The target was a MIP18 family-like domain-containing protein, and the binder was a nanobody. The site combined a stretch of beta strand, bearing both hydrophobic and acidic side chains, with neighboring loops and glutamate-rich helices.

Target sequence: MTEERKIEQLGEKIVEVLKTIYDPEIPVDIYELGLVYDVFVNEDFDVKILMTLTSPNCPVAESLPMEVKEKVQSIDEVHETIVELTFDPPWNQDMMSEVAKLELGFL

Starting nanobody: QLQLQESGPGLVKPSETLSLTCTVSGGSILSIVAYWGWIRQPPGKGLEWIGHIDRSGRADYNPSLENRVTISVDTSKNQFSLKLSSVTAADTAVYYCARKGKGQDEPLSFDYRGQGTLVTVSS

Backbone model:
Amino acid sequence: MTEERKIEQLGEKIVEVLKTIYDPEIPVDIYELGLVYDVFVNEDFDVKILMTLTSPNCPVAESLPMEVKEKVQSIDEVHETIVELTFDPPWNQDMMSEVAKLELGFL
Amino acid sequence: QLQLQESGPGLVKPSETLSLTCTVSGGSILSIVAYWGWIRQPPGKGLEWIGHIDRSGRADYNPSLENRVTISVDTSKNQFSLKLSSVTAADTAVYYCARKGKGQDEPLSFDYRGQGTLVTVSS
Repeated sequence: MTEERKIEQLGEKIVEVLKTIYDPEIPVDIYELGLVYDVFVNEDFDVKILMTLTSPNCPVAESLPMEVKEKVQSIDEVHETIVELTFDPPWNQDMMSEVAKLELGFL
Repeated sequence: QLQLQESGPGLVKPSETLSLTCTVSGGSILSIVAYWGWIRQPPGKGLEWIGHIDRSGRADYNPSLENRVTISVDTSKNQFSLKLSSVTAADTAVYYCARKGKGQDEPLSFDYRGQGTLVTVSS
């Protein structure tokens, strides 16, 4: 298995883990909700996750990124995990996946 | 902030190869959740999807163009490129490079797009 295929397979595992983490106010996982702006994996299997919250005043501003870091770090292949919180751009409802929009009854 | 900038010749002769480069700044082409793509808009017409590529070099192309198009990624330069061979006047268009999230199924559903560059195919 090539090194790039290993990184791609790790990326799939990371996405599956992110799909297990839920926003406390909206009953959709953070990945389908569009809170994960980017995921980077380097050749040393260090992971950086760029994410946001549904609002800057969200009460889970400390706990949700920590849950993301802990769960991604628990993947065997991952060397180190960094989670970066950003509000640029601000999250909006159009960032949800099509599946999430349908489940929540959005147009 | 993520920015995409097209570069390349604005004039290409018929039967030659159109070649464009997109430089990514304020972000990384190494994203595992992104595709990097090309779209075009011929004069007076709608947008047409050309294709996209991920960080590993796996590309997917518009079936109407796939025999003439190659998209490539250069991770060391944080760039990706378009080559369209055997051009005709019908390939005259504004060409845009773009970023698409992997969760988006629509070919033209892009979250970031460059300003576009006009390429004219003419003798």

Every structure here was predicted, and every binding outcome was inferred from those predictions, with nothing measured. Each mutant was compared with the baseline, the best design up to that point. Numbering runs sequentially along each chain and follows no antibody scheme.

The first mutant changed serine 31 to tyrosine and valine 33 to threonine in CDR1, the nanobody's first binding loop, and predicted binding was weaker. Neither it nor the starting design could be placed reliably on the target, so no contacts explained the difference. The start remained the baseline.

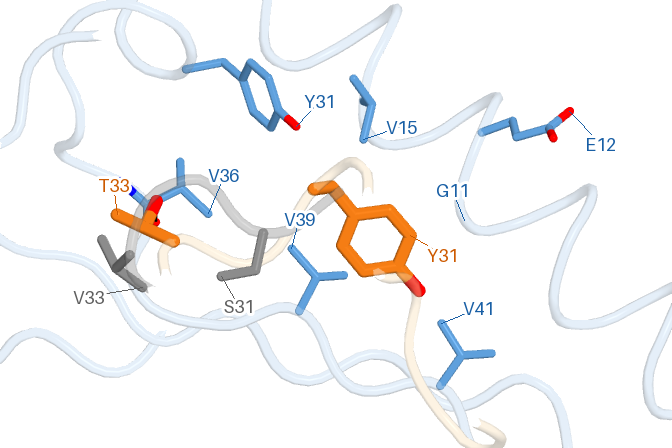
Serine 31 to tyrosine and valine 33 to threonine, with the old binder laid onto the new pose, old side chains in gray, new ones in orange, and target residues including Tyr31, Val39 and Val41 in blue. Dashes in these pictures mark polar contacts in a single prediction; the description keeps to bonds found in a majority of the models.

Changing glycine 103 to asparagine in CDR3 made predicted binding far stronger. The nanobody now had a well-defined pose, in which Asn103 rested against target Tyr31 and hydrogen-bonded to the target backbone at Tyr31 and Met95. Its amide probably supplied an anchor that glycine, lacking a side chain, could not. This mutant became the baseline.

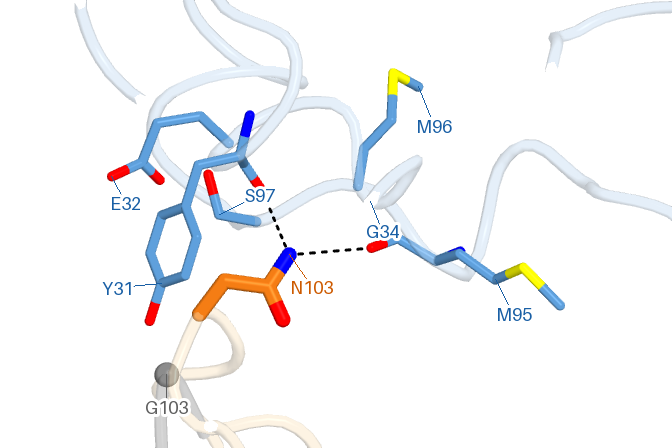
Glycine 103 to asparagine, with target Tyr31, Glu32 and Met95.

The replacement of aspartate 105 to threonine, also in CDR3, was superior by the score and was kept. Aspartate had held a negative charge near target Glu98, whereas neutral threonine only grazed that residue. Binder Glu106 also ceased to crowd Glu98. Reduced repulsion plausibly outweighed the lost contacts, which included the bond from Asn103 to target Met95.

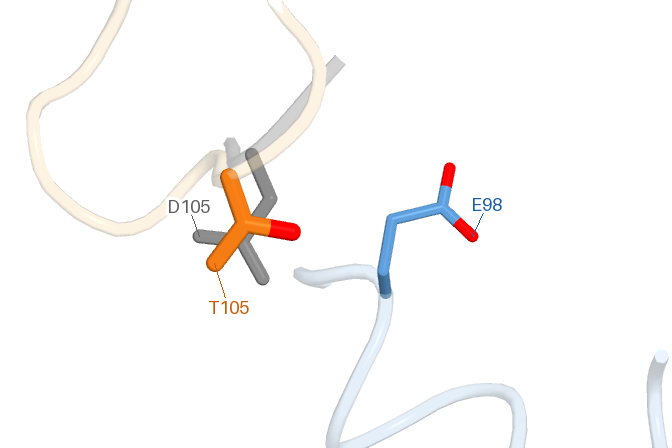
Aspartate 105 to threonine, with target Glu98.

In CDR2, arginine 58 to glutamine left predicted binding essentially unchanged. Arginine had formed a salt bridge with target Glu8 but also sat near the positively charged target Arg5. Glutamine made no consistent contact, so losing an attraction and a repulsion together may have evened out. The baseline kept its arginine.

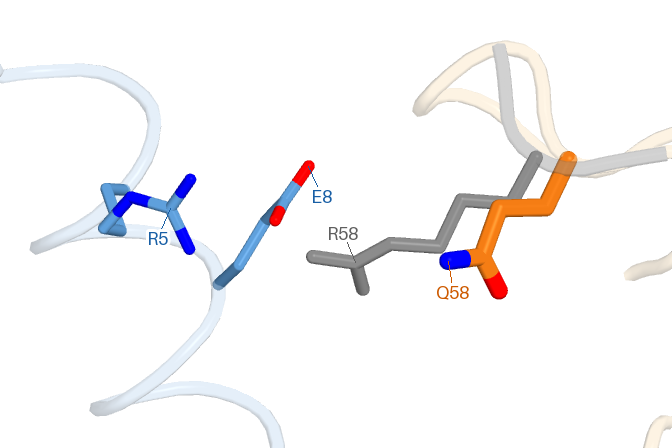
Arginine 58 to glutamine, with target Arg5 and Glu8.

Nearby, arginine 55 to asparagine was far inferior by the score. The salt bridge to target Glu4 disappeared, and the shorter, neutral asparagine found no regular partner. Binder Ile32 also lost its contact with target Val41, and binder Arg99 its salt bridge with target Asp38, suggesting that Arg55 helped position the other loops as well.

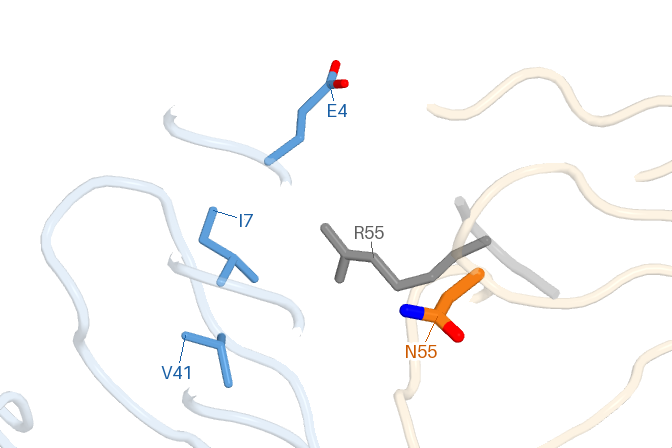
Arginine 55 to asparagine, with target Glu4, Ile7 and Val41.

Changing serine 56 to arginine gave much weaker predicted binding. Serine had only brushed target Glu4 and Glu8, while arginine lay against Glu8 and formed a salt bridge with it. Binder Glu106 again approached the like-charged target Glu98, but the contacts did not explain so large a drop. Serine stayed.

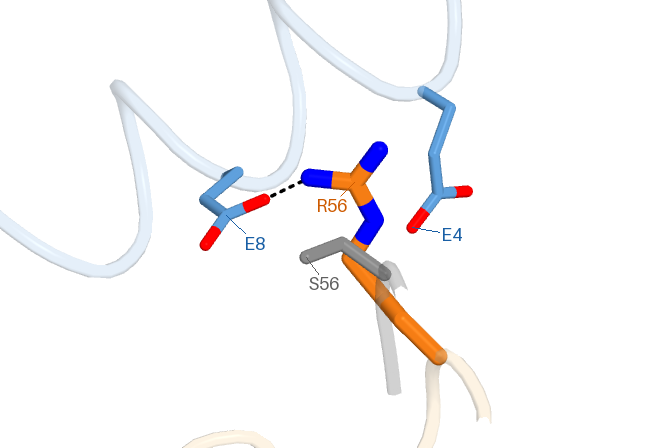
Serine 56 to arginine, with target Glu4 and Glu8.

The next mutant paired serine 28 to asparagine with serine 56 to asparagine, and was inferior by the score. Asn28 preserved the contact with target Phe40 and added a hydrogen bond from its backbone to target Asp38, while Asn56 only skimmed target Glu8. Elsewhere, despite some gains, Ile32 lost its packing against target Val41 and Arg99 its salt bridge with Asp38. Those losses may have mattered, but neither replacement could be blamed alone, and both were dropped.

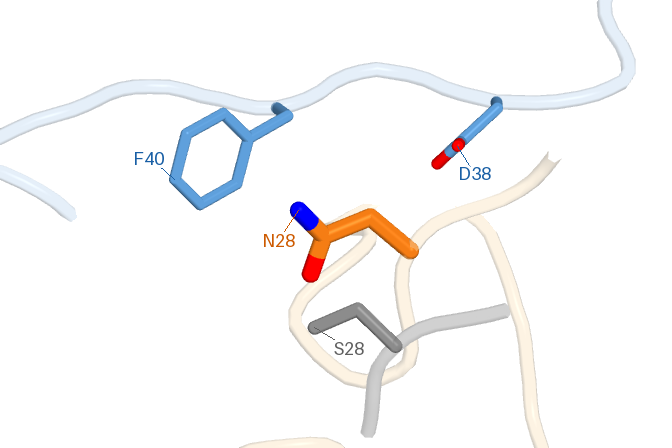
Serine 28 to asparagine, with target Asp38 and Phe40.

With isoleucine 32 to asparagine in CDR1, predicted binding was far weaker. Isoleucine had nestled against target Gly11, Val39 and Val41, its backbone hydrogen-bonded to that of Val39. The mutant had no reliable pose at all. A polar amide was probably a poor match for this hydrophobic patch, and Ile32 remained.

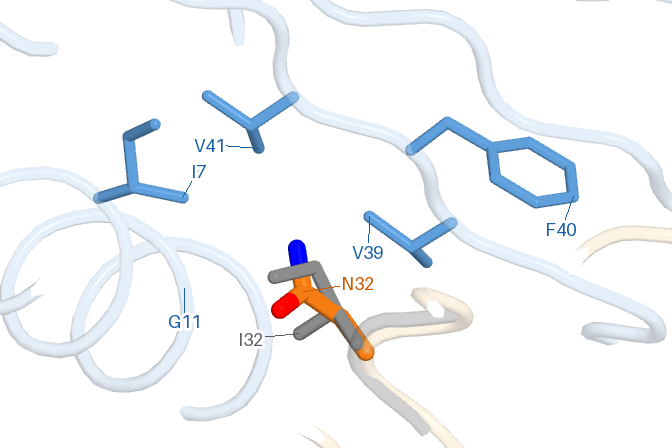
Isoleucine 32 to asparagine, with the mutant laid onto the earlier design's pose beside target Gly11, Val39 and Val41.

Back in CDR3, glutamine 104 to lysine strengthened predicted binding and joined the baseline. Glutamine had hydrogen-bonded to the target backbone at Met95 and Met96. Lysine instead packed against both methionines and bonded to the backbone of target Asp94, a role that seemed to suit its long hydrocarbon stem and terminal amine. Binder Ser31 also gained packing against target Asp38 and Phe40, and Asn103 recovered its bond to Met95.

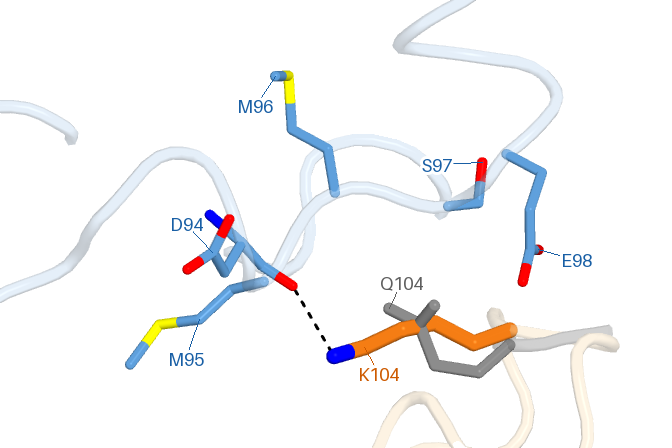
Glutamine 104 to lysine, with target Asp94, Met95 and Met96.

A mutant combining leucine 30 to valine and serine 31 to valine was far inferior by the score and was discarded. It could no longer be placed with confidence. Leucine had made only glancing contact, but Ser31 had fitted against target Asp38 and Phe40, hydrogen-bonding to Asp38 and the backbone of target Val39. Losing its hydroxyl was a plausible cause, although neither replacement was tested alone.

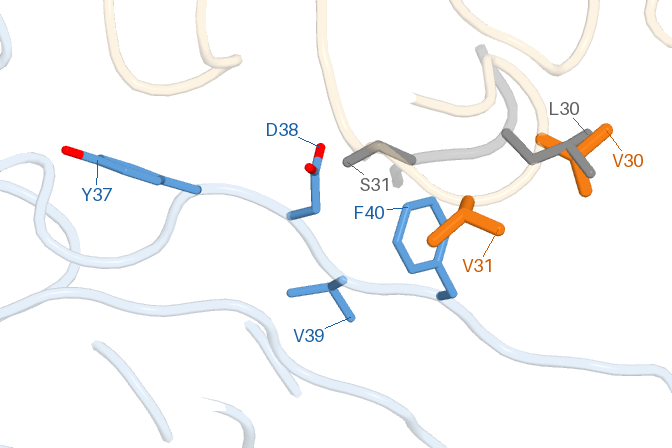
Leucine 30 to valine and serine 31 to valine, with the mutant laid onto the earlier design's pose beside target Tyr37 through Phe40.

Combining leucine 30 to asparagine with glycine 101 to asparagine produced stronger predicted binding, and both were carried forward. Like leucine, Asn30 scarcely reached target Val39 and Phe40. In CDR3, Asn101 hydrogen-bonded to the backbone of target Val36, where glycine had made no consistent contact. That bond was the likelier source of the gain, though the pairing left the credit unresolved. Binder Arg58 meanwhile lost its salt bridge to target Glu8, again suggesting that this bridge was dispensable.

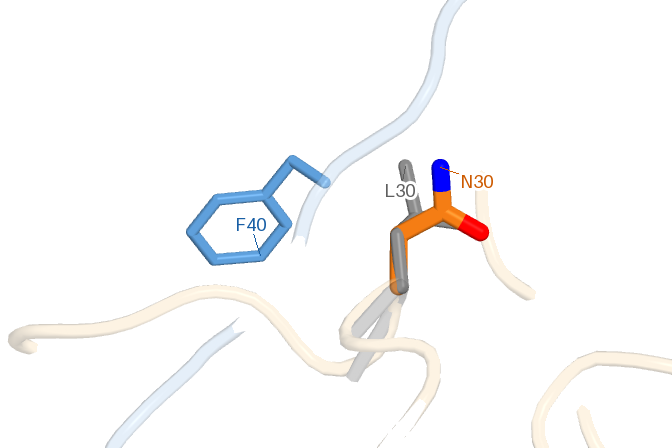
Leucine 30 to asparagine, with target Phe40.

Serine 28 to arginine made no appreciable difference to predicted binding. Both side chains leaned on target Phe40, and although binder Asn30 now packed there too, the added length and charge brought no evident benefit. The baseline retained serine.

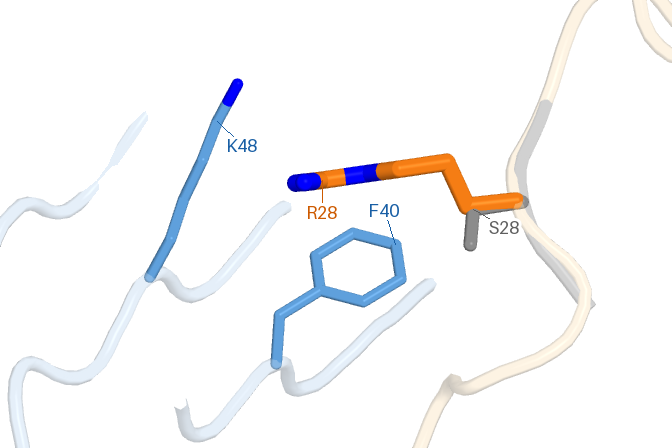
Serine 28 to arginine, with target Phe40 and Lys48.

Changing lysine 104 to tyrosine weakened predicted binding. Tyrosine lay against target Met95 and Ser97 and bonded to the Met95 backbone, giving up lysine's bond to target Asp94. Despite new contacts elsewhere, Asn101 lost its hydrogen bond to target Val36, and Asn103 lost bonds to target Tyr31 and Glu32. The bulky ring may have displaced its neighbors in the loop. Lysine was kept.

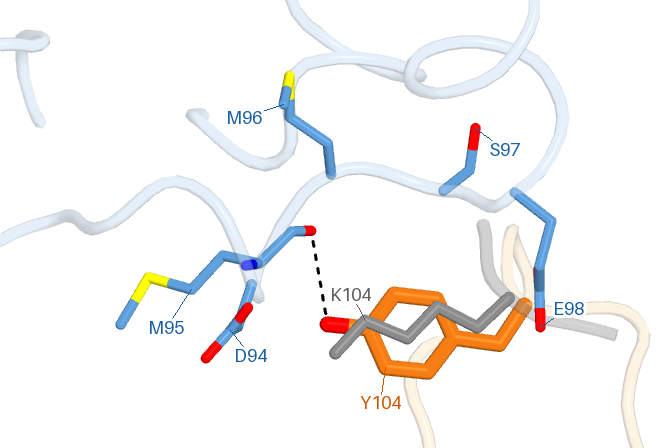
Lysine 104 to tyrosine, with target Asp94, Met95 and Ser97.

Further along CDR3, serine 109 to alanine was about level with the baseline by the score and was not adopted. Either residue only grazed target Glu98, so the hydroxyl appeared to contribute little.

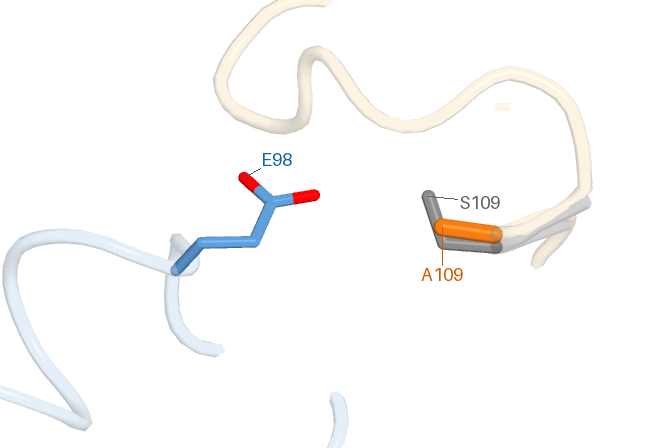
Serine 109 to alanine, with target Glu98.

The replacement of lysine 102 to aspartate made predicted binding much weaker. Lysine had hardly met target Tyr31, and aspartate gained a hydrogen bond to it, so the direct contacts did not account for the result. One possibility was that swapping a positive charge for a negative one caused longer-range repulsion from this acidic site. Lys102 stayed.

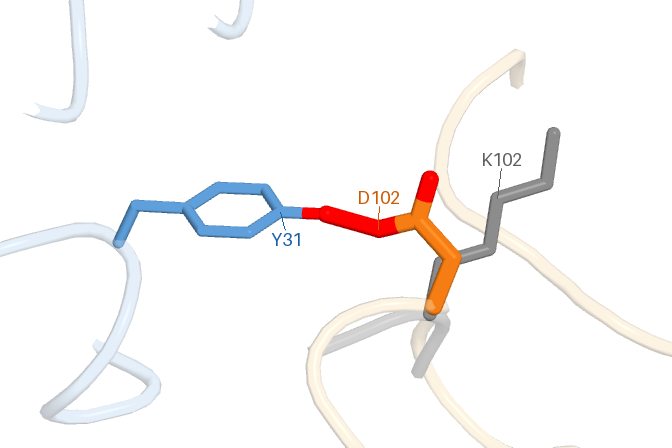
Lysine 102 to aspartate, with target Tyr31.

In CDR1, asparagine 30 to serine left predicted binding about the same. Both residues sat at the fringe of target Val39 and Phe40. The salt bridge from binder Arg58 to target Glu8 returned without evident benefit, and the baseline was unchanged.

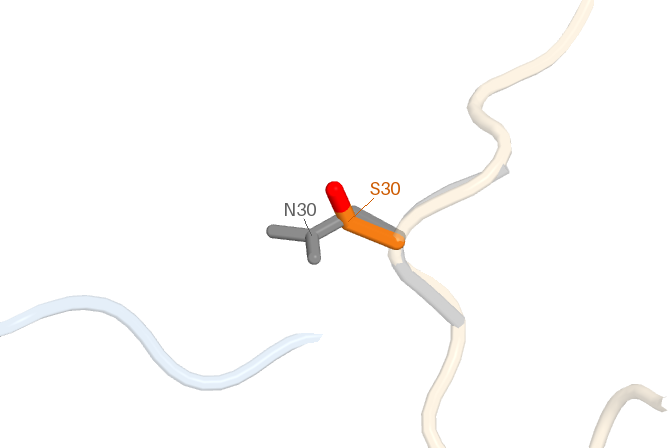
Asparagine 30 to serine, with no target residue close enough to be drawn.

The best design overall carried leucine 30 to asparagine, glycine 101 to asparagine, glycine 103 to asparagine, glutamine 104 to lysine and aspartate 105 to threonine. It had a confidently modelled interface and far stronger predicted binding than the start.

Final nanobody: QLQLQESGPGLVKPSETLSLTCTVSGGSINSIVAYWGWIRQPPGKGLEWIGHIDRSGRADYNPSLENRVTISVDTSKNQFSLKLSSVTAADTAVYYCARKNKNKTEPLSFDYRGQGTLVTVSS

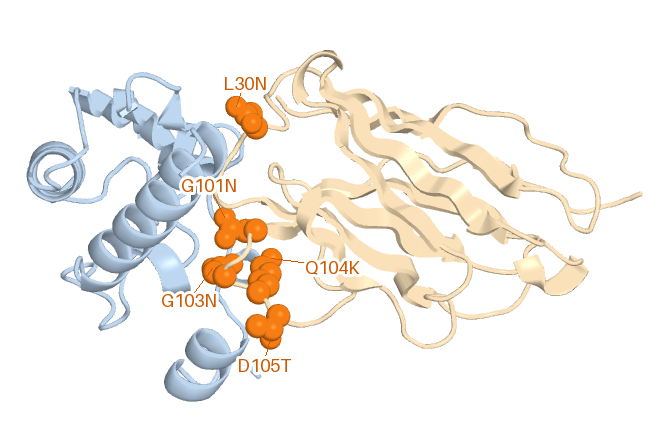
The whole final complex, with the target in pale blue, the binder in pale orange, and side chains that differ from the start as orange spheres.

Taken together, the predictions favored a binder that engaged the site with all three loops. In CDR1, they favored hydrophobic isoleucine at 32 against target Val39 and Val41, and probably a small hydrogen-bonding residue at 31, although that position was only changed alongside others. In CDR2, they favored arginine at 55, reaching target Glu4. In CDR3, they favored side chains that could hydrogen-bond to the target backbone: asparagine at 103 above all, lysine at 104 and probably asparagine at 101. Neutral threonine suited position 105 beside target Glu98, and binder Arg99 paired with target Asp38, though it was never varied.

Binder positions 28, 30, 58 and 109 each tolerated a replacement with little effect. The predictions disfavored aspartate at 102 or 105, a polar amide at 32, a tyrosine ring at 104 and arginine at 56. Even on this acidic surface, an added positive charge or a new salt bridge did not guarantee stronger predicted binding.